Q: What are the two sequences?

A: The target is the bacterial large ribosomal subunit protein bL21: MYAVIGLNGHQYIVTEGDSITVDSLDVEEGKKLEIKEVLSIFDEKGESVTVGAPYLTKASVVCDVVAHQKGDKIRITKFKRKNRYERTIGFRPQQTVLHIKKINA

The starting binder is a nanobody: QVQLQESGGGLVQPGGSLRLSCAASGSDGSFLFMGWYRQAPGKQRELVAAIVSDGNTYYADSVKGRFTISRDNAKNTVYLQMNSLKPEDTAVYYCTAGFYDSPRLYWGQGTQVTVSS

In silico complex, binder last:
């Protein structure tokens, strides 16, 4: 069983037992998170599908907050409008790893 | 009516590469997700890879690191780049799509991929 979920303005396809890395969440490591923004549920064979309008109100995805981490370094170029200068800095985005425990359909 | 057109299947030697394409037509809306299922002889159909409308991807464990799904938003088209192909990847590959405001999956007719020496 697969679900399409919304989280932090992004969408993910998940199944039970997966881990996904998302933009950081303000949830303590080791806590559970229940995601109610479920846009679709479909099976492994693709024979049945349910699509929300926009969400399936009876569905949820339960996950564990496994870790908070920094992602790969990216380059950020900044410009100031008035000064026309360029500055490049290294930046590592803050991320949260979620482990998918249960898809409630 | 939504139609999906696959292309790019064929016969390839082990270790080879193929690129599958799937173009969606007949819809005014953005897809919610598009992806690839495959069915090997005598096996159940399985999800191989999928991409959601904002670009996040899913891969089955059996293809991680070898297959890459991507999309061209301007054309409602997705691609599956298949590298380091193995005989176990031999199957009919089906494009599938789910759209906002649609209660069903849409399917292509399938394209045969055969990995054999």
């Amino acid at each position: 069983m697969y679900a399409v979920i919304g989280l932090n303005g992004h969408q993910y396809i998940v199944t039970e037992g997966d881990s996904i890395t998302v933009d950081s969440l303000d949830v303590e490591e080791g806590k559970k998170l229940e995601i109610k923004e479920v846009l679709s549920i479909f099976d492994e064979k693709g024979e049945s599908v349910t699509v929300g309008a926009p969400y399936l109100t009876k569905a949820s995805v339960v996950c564990d907050v496994v870790a908070h981490q920094k992602g790969d370094k990216i380059r950020i170029t900044k410009f100031k409008r008035k000064n026309r200068y360029e500055r490049t800095i290294g930046f590592r985005p803050q991320q949260t790893v979620l482990h998918i425990k249960k898809i409630n359909a | 009516q939504v139609q999906l057109q696959e292309s790019g299947g064929g016969l390839v030697q082990p270790g080879g590469s193929l690129r599958l394409s799937c173009a969606a037509s007949g819809s005014d809306g953005s897809f919610l997700f598009m992806g690839w299922y495959r069915q090997a002889p005598g096996k159940q159909r399985e999800l191989v890879a999928a991409i959601v409308s904002d670009g996040n991807t899913y891969y089955a464990d059996s293809v991680k690191g070898r297959f890459t799904i991507s999309r061209d938003n301007a054309k409602n088209t997705v691609y599956l780049q298949m590298n380091s192909l193995k005989p176990e990847d031999t199957a009919v590959y089906y494009c599938t799509a789910g759209f906002y405001d649609s209660p069903r999956l849409y399917w292509g007719q399938g394209t045969q991929v055969t990995v054999s020496s």

Numbering runs sequentially along each chain, not by an antibody scheme. Every structure here, and every gain, loss or tie, is a computational estimate rather than a measurement.

Q: Where does the nanobody sit?

A: Mostly on target strands. Its CDR1 meets the target's Val4, Leu39 and Phe42, and CDR2 runs along His10 to Ile13. CDR3 reaches the target's Val49, while the framework meets the loop from Asp43 to Gly46. Each mutant is compared with the template, the best design so far.

Q: True or false: p.Tyr58His, in CDR2, strengthens binding.

A: True, predicted binding improves, and this becomes the template. Like tyrosine, histidine rests against the target's Tyr2 and Ile13, but it adds a hydrogen bond to Asp18. The smaller polar ring may suit this partly polar spot, although binder Leu47 loses contact with target Phe42.

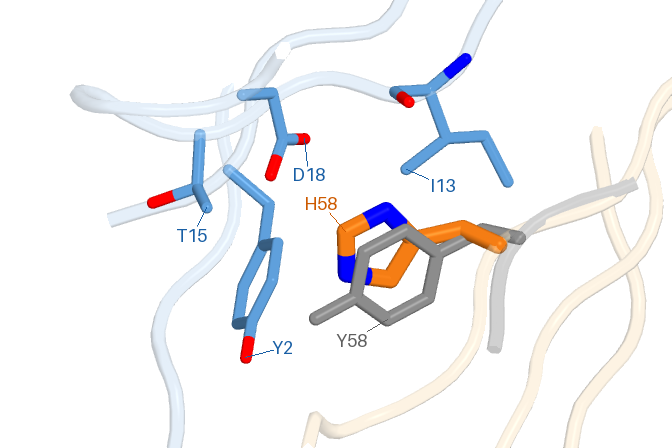
Binder p.Tyr58His near target Tyr2, Ile13, Thr15 and Asp18, with the old side chain gray, the new one orange and target residues blue. Throughout, dashed lines are the polar contacts of just the one model drawn; the discussion ignores those that don't recur across predictions.

Q: How does the CDR3 mutant p.Pro103Ile bind compared with the template?

A: More weakly, by prediction, so proline stays. Proline grazes the target's Val49 and Val51, and isoleucine grazes only Val49. The larger side chain gains no packing and may cost the loop some rigidity.

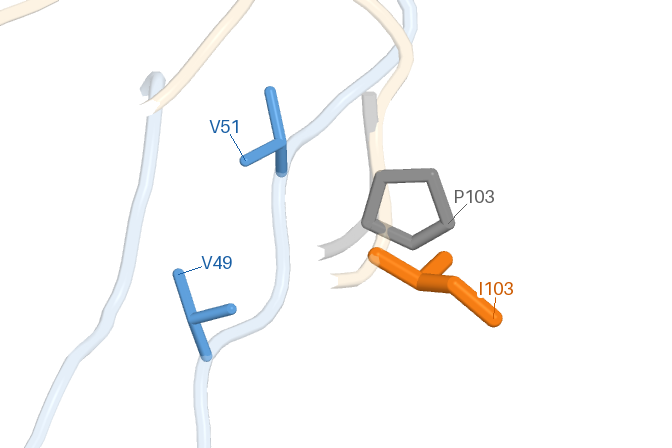
Binder p.Pro103Ile with target Val49 and Val51.

Q: Is p.Gly98Leu, also in CDR3, an upgrade?

A: Yes, a predicted upgrade, and it is carried forward. Glycine has no lasting target contact, whereas leucine settles against the target's Val49 and Val51, probably shielding their hydrophobic surface from water. Binder Phe33 also gains contact with target Ile13.

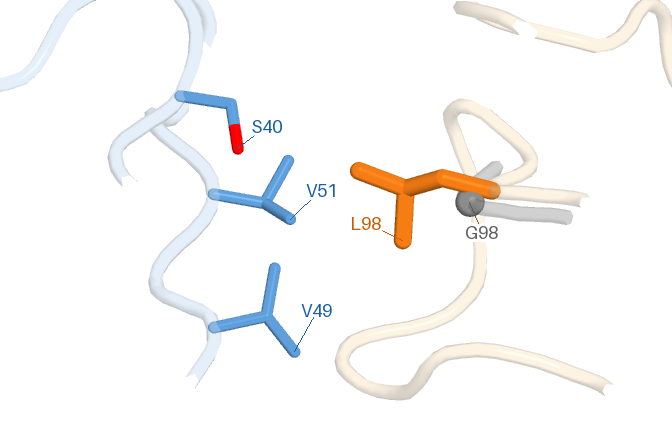
Binder p.Gly98Leu with target Ser40, Val49 and Val51.

Q: Is p.Phe33Ser, in CDR1, favourable for binding?

A: No, it is predicted to be unfavourable. Phenylalanine spans the target's Val4, Ile13 and Phe42, while serine only brushes Ile13, presumably leaving that hydrophobic patch poorly filled. Binder His58 also loses a hydrogen bond that, in the current template, it makes to the backbone of target Ile13.

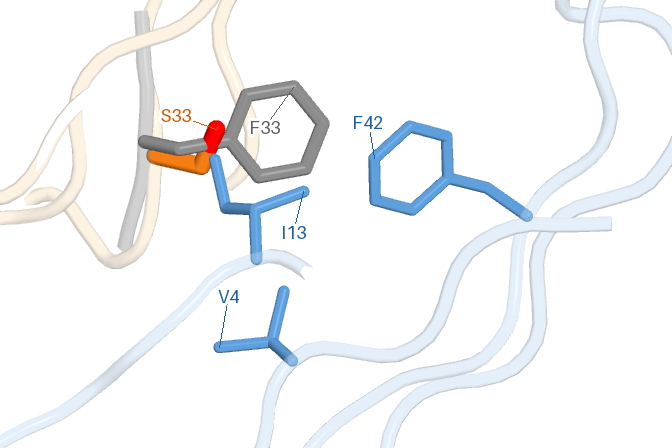
Binder p.Phe33Ser with target Val4, Ile13 and Phe42.

Q: True or false: p.Phe33Tyr strengthens binding.

A: False; modelled binding gets weaker, and Phe33 stays. Tyrosine keeps the target's Ile13 and Phe42 but loses Val4. Its hydroxyl may fit poorly among nonpolar neighbours, so an aromatic ring alone seems insufficient.

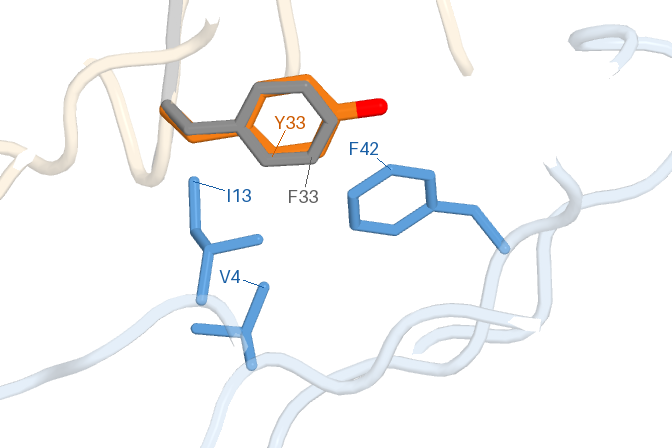
Binder p.Phe33Tyr with target Val4, Ile13 and Phe42.

Q: How does a mutant combining p.Ser53Arg and p.Asp54Pro in CDR2 with p.Leu98Asn and p.Pro103Ser in CDR3 compare?

A: It is predicted to bind far more weakly and is dropped. Arg53 preserves serine's hydrogen bond to target Gln11, but Pro54 loses aspartate's bonds to target His10 and the Gln11 backbone. Polar Asn98 only skims the target's Ser40, Val49 and Val51, where leucine sat against both valines, and Ser103 touches those valines as lightly as proline does. Binder Phe33 and His58 also lose contacts with target Ile13. Lost hydrophobic packing is a plausible cause, but no single replacement can be blamed.

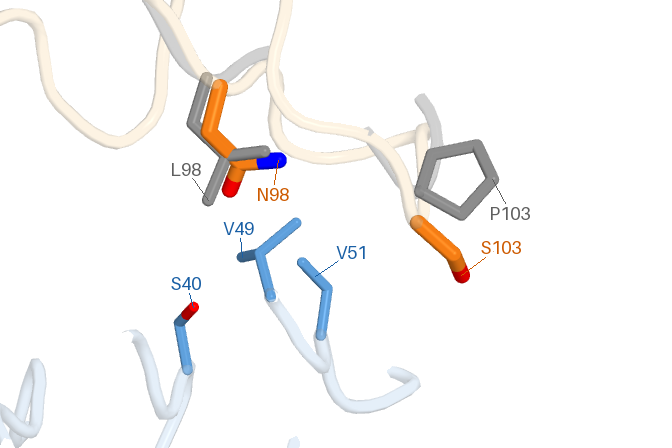
Binder p.Leu98Asn and p.Pro103Ser with target Ser40, Val49 and Val51.

Q: Is p.Leu32Ile, in CDR1, an upgrade?

A: More of a predicted sidegrade, so leucine stays. Isoleucine keeps the target's Val4 and trades Leu39 for Val51, while binder Tyr100 picks up Leu39. Binder Phe33 loses target Val4, and His58 loses its backbone bond. The gains and losses appear to balance.

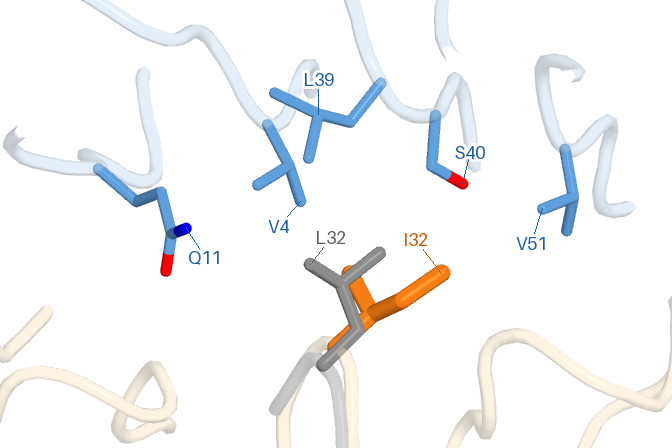
Binder p.Leu32Ile with target Val4, Gln11, Leu39, Ser40 and Val51.

Q: Is it favourable to combine p.Ser53Asn in CDR2 with p.Tyr100Ile, p.Pro103Lys and p.Leu105Phe in CDR3?

A: Yes, the prediction is favourable, and all four enter the template. Phe105 keeps leucine's contacts with the target's Gly46 and Val49 and also reaches Phe42. Lys103 lies against target Val51, which proline only grazed, perhaps using the hydrocarbon part of its side chain.

Meanwhile, Asn53 and Ile100 give up their predecessors' hydrogen bonds to target Gln11, with Ile100 just brushing Val51. Binder Tyr37 loses its bond to the backbone of target Asp43. Better packing may outweigh these losses, but the credit belongs to the group.

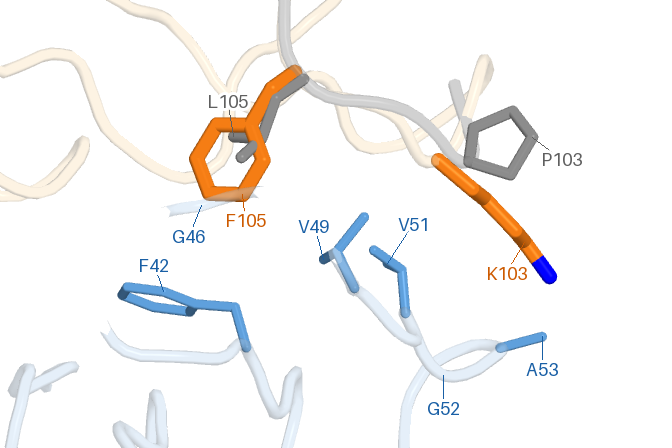
Binder p.Leu105Phe and p.Pro103Lys with target Phe42, Gly46, Val49, Val51, Gly52 and Ala53.

Q: True or false: p.Val52Leu, in CDR2, strengthens binding.

A: False; computed binding is essentially unchanged, and valine stays. Leucine adds the target's Tyr12 to valine's contacts with Gln11 and Ile13. Binder Leu47 regains target Phe42, but His58 loses target Tyr2, so the extra bulk seems merely to redistribute the packing.

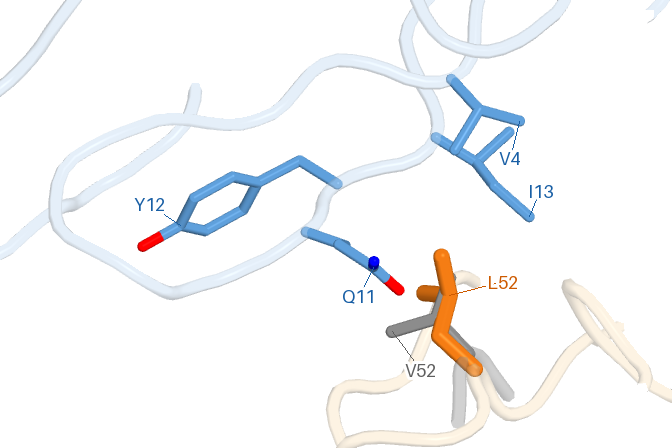
Binder p.Val52Leu with target Val4, Gln11, Tyr12 and Ile13.

Q: How does the CDR1 mutant p.Gly29Ser compare?

A: It is expected to bind about as the template does, and is not kept. Neither residue makes lasting contact with the target. Binder Leu32 slips off target Val4, at no evident cost.

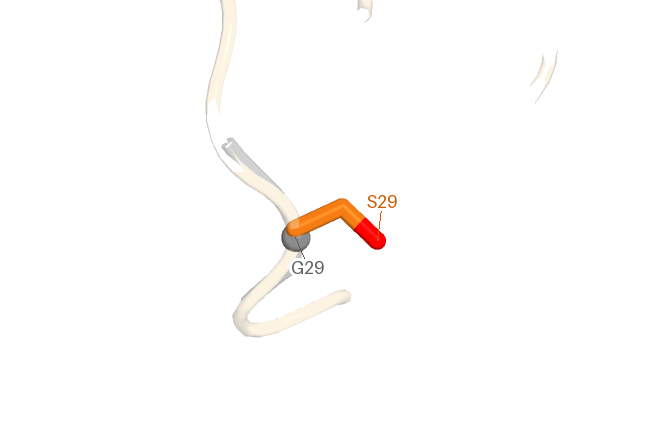
Binder p.Gly29Ser, with no target residue close enough to be drawn.

Q: Is a mutant with p.Leu32Phe and p.Phe33Val in CDR1, p.Asn56Gly in CDR2 and p.Phe105Tyr in CDR3 an upgrade?

A: No, a large predicted downgrade, so the template stands. Phe32 loses leucine's hold on the target's Val4 and Leu39. Val33 only grazes target Val4 and Ile13 and misses Phe42. Gly56 gives up asparagine's bond to the target's Gln11 backbone and its contact with Tyr12. Tyr105 keeps target Val49 but loses Phe42 and Gly46, and His58 loses its backbone bond.

New framework contacts, from binder Tyr37 and Leu47 to target Asp43 and Glu44, evidently fail to compensate. The result fits the earlier losses at binder position 33, though it cannot be pinned on that replacement.

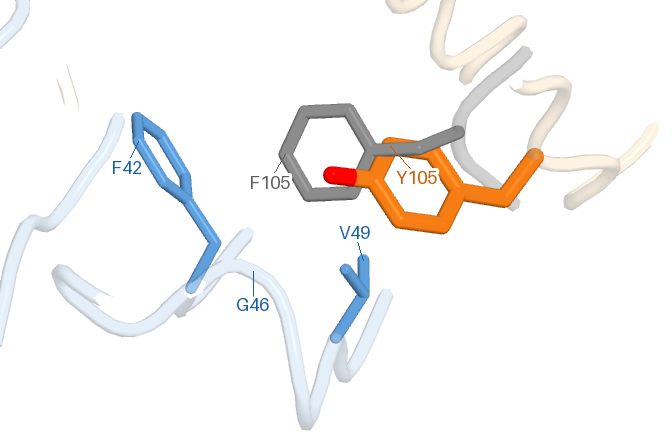
Binder p.Phe105Tyr with target Phe42, Gly46 and Val49.

Q: Is p.Ala50Ser, in CDR2, favourable?

A: No, unfavourable in the prediction, and alanine stays. Both residues lightly touch target Ile13. Binder His58 switches its hydrogen bond from the target's Ile13 backbone to Asp18, and Leu47 gains target Phe42. These contacts do not clearly explain the loss, though a hydroxyl may be unwelcome beside the isoleucine.

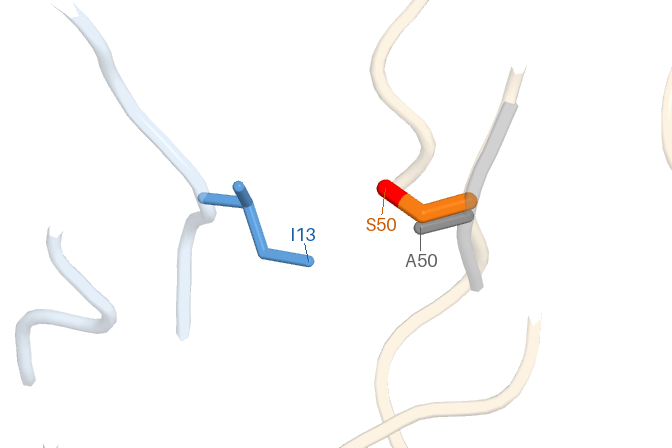
Binder p.Ala50Ser with target Ile13.

Q: True or false: p.Ser30Arg, in CDR1, strengthens binding.

A: False; predicted binding is much the same, and serine stays. Neither side chain engages the target, so the added positive charge apparently finds no partner.

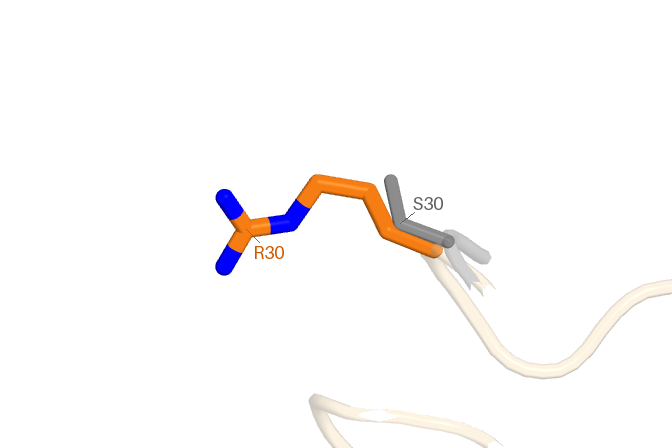
Binder p.Ser30Arg, with no target residue close enough to be drawn.

Q: How does the CDR3 mutant p.Phe99Asp compare?

A: It is modelled as binding about equally, and phenylalanine stays. Although next to binder Leu98, neither residue holds a target contact, which probably explains why such a drastic chemical change matters so little.

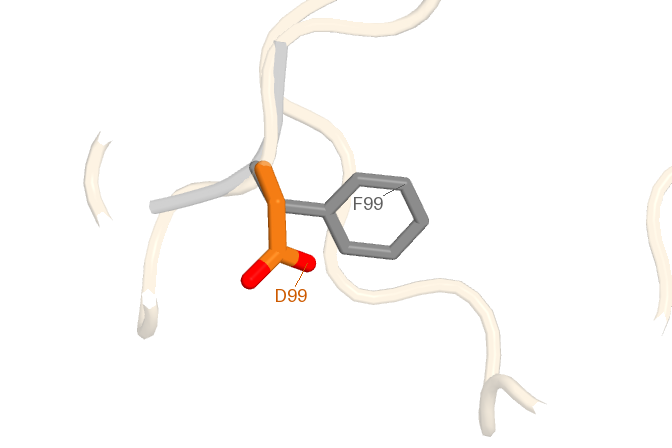
Binder p.Phe99Asp, with no target residue close enough to be drawn.

Q: Is p.Asp54Leu, in CDR2, an upgrade?

A: No, a computed sidegrade, and aspartate stays. Leucine exchanges hydrogen bonds to the target's His10 and Gln11 backbone for packing against Gln11. Those bonds thus look replaceable, and their loss alone is unlikely to explain the earlier mutant containing Pro54.

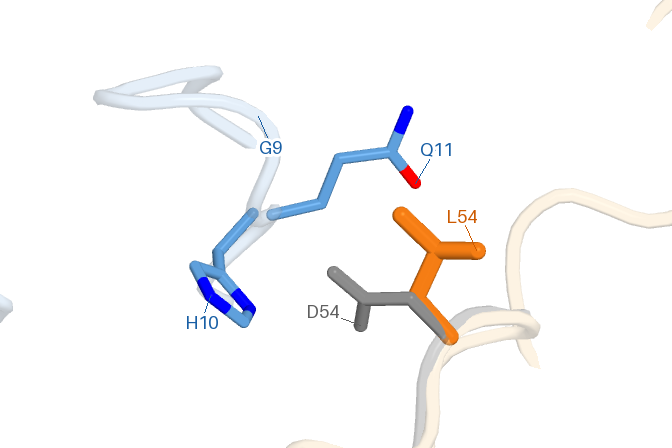
Binder p.Asp54Leu with target Gly9, His10 and Gln11.

Q: Is p.Ile100Val, in CDR3, favourable?

A: It is predicted to be neutral, and isoleucine stays. Both residues just brush target Val51, so the missing methyl group probably contributes little. Binder Leu32 again loses target Val4 without a clear penalty.

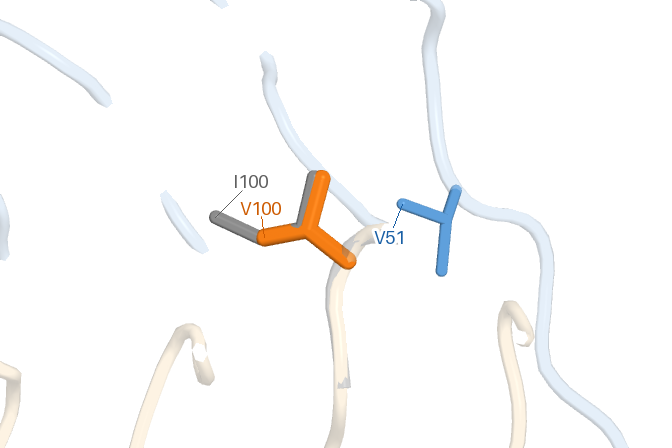
Binder p.Ile100Val with target Val51.

Q: Which design is best overall?

A: The template carrying p.Ser53Asn, p.Tyr58His, p.Gly98Leu, p.Tyr100Ile, p.Pro103Lys and p.Leu105Phe. It is predicted to bind far better than the starting nanobody, with a confidently modelled interface.

Its sequence is: QVQLQESGGGLVQPGGSLRLSCAASGSDGSFLFMGWYRQAPGKQRELVAAIVNDGNTHYADSVKGRFTISRDNAKNTVYLQMNSLKPEDTAVYYCTALFIDSKRFYWGQGTQVTVSS

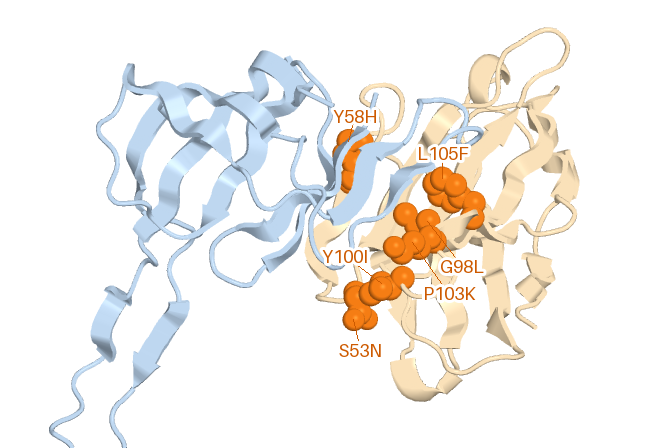
The final complex, with the target pale blue, the binder pale orange and side chains that differ from the start as orange spheres.

Q: What does this target want from a binder?

A: The predictions favour well-fitted nonpolar side chains over its strands: binder Phe33 against target Val4, Ile13 and Phe42, and binder Leu98 against target Val49 and Val51. Binder Phe105 and Lys103 extend that coverage, though they are supported only as part of a group. Leucine or isoleucine serves at binder position 32, and valine or leucine at 52.

Among polar contacts, the predictions favour histidine over tyrosine at binder position 58, where it can bond to the target's Asp18 or Ile13 backbone. Binder Asn56 bonds to the target's Gln11 backbone and the framework meets the target's loop around Lys45, but neither is tested alone. Binder position 54 accepts aspartate or leucine.

The predictions argue against serine or tyrosine at binder position 33, serine at 50, and isoleucine in place of Pro103. The replacements at binder positions 29, 30 and 99, which lie clear of the target, offer no expected gain.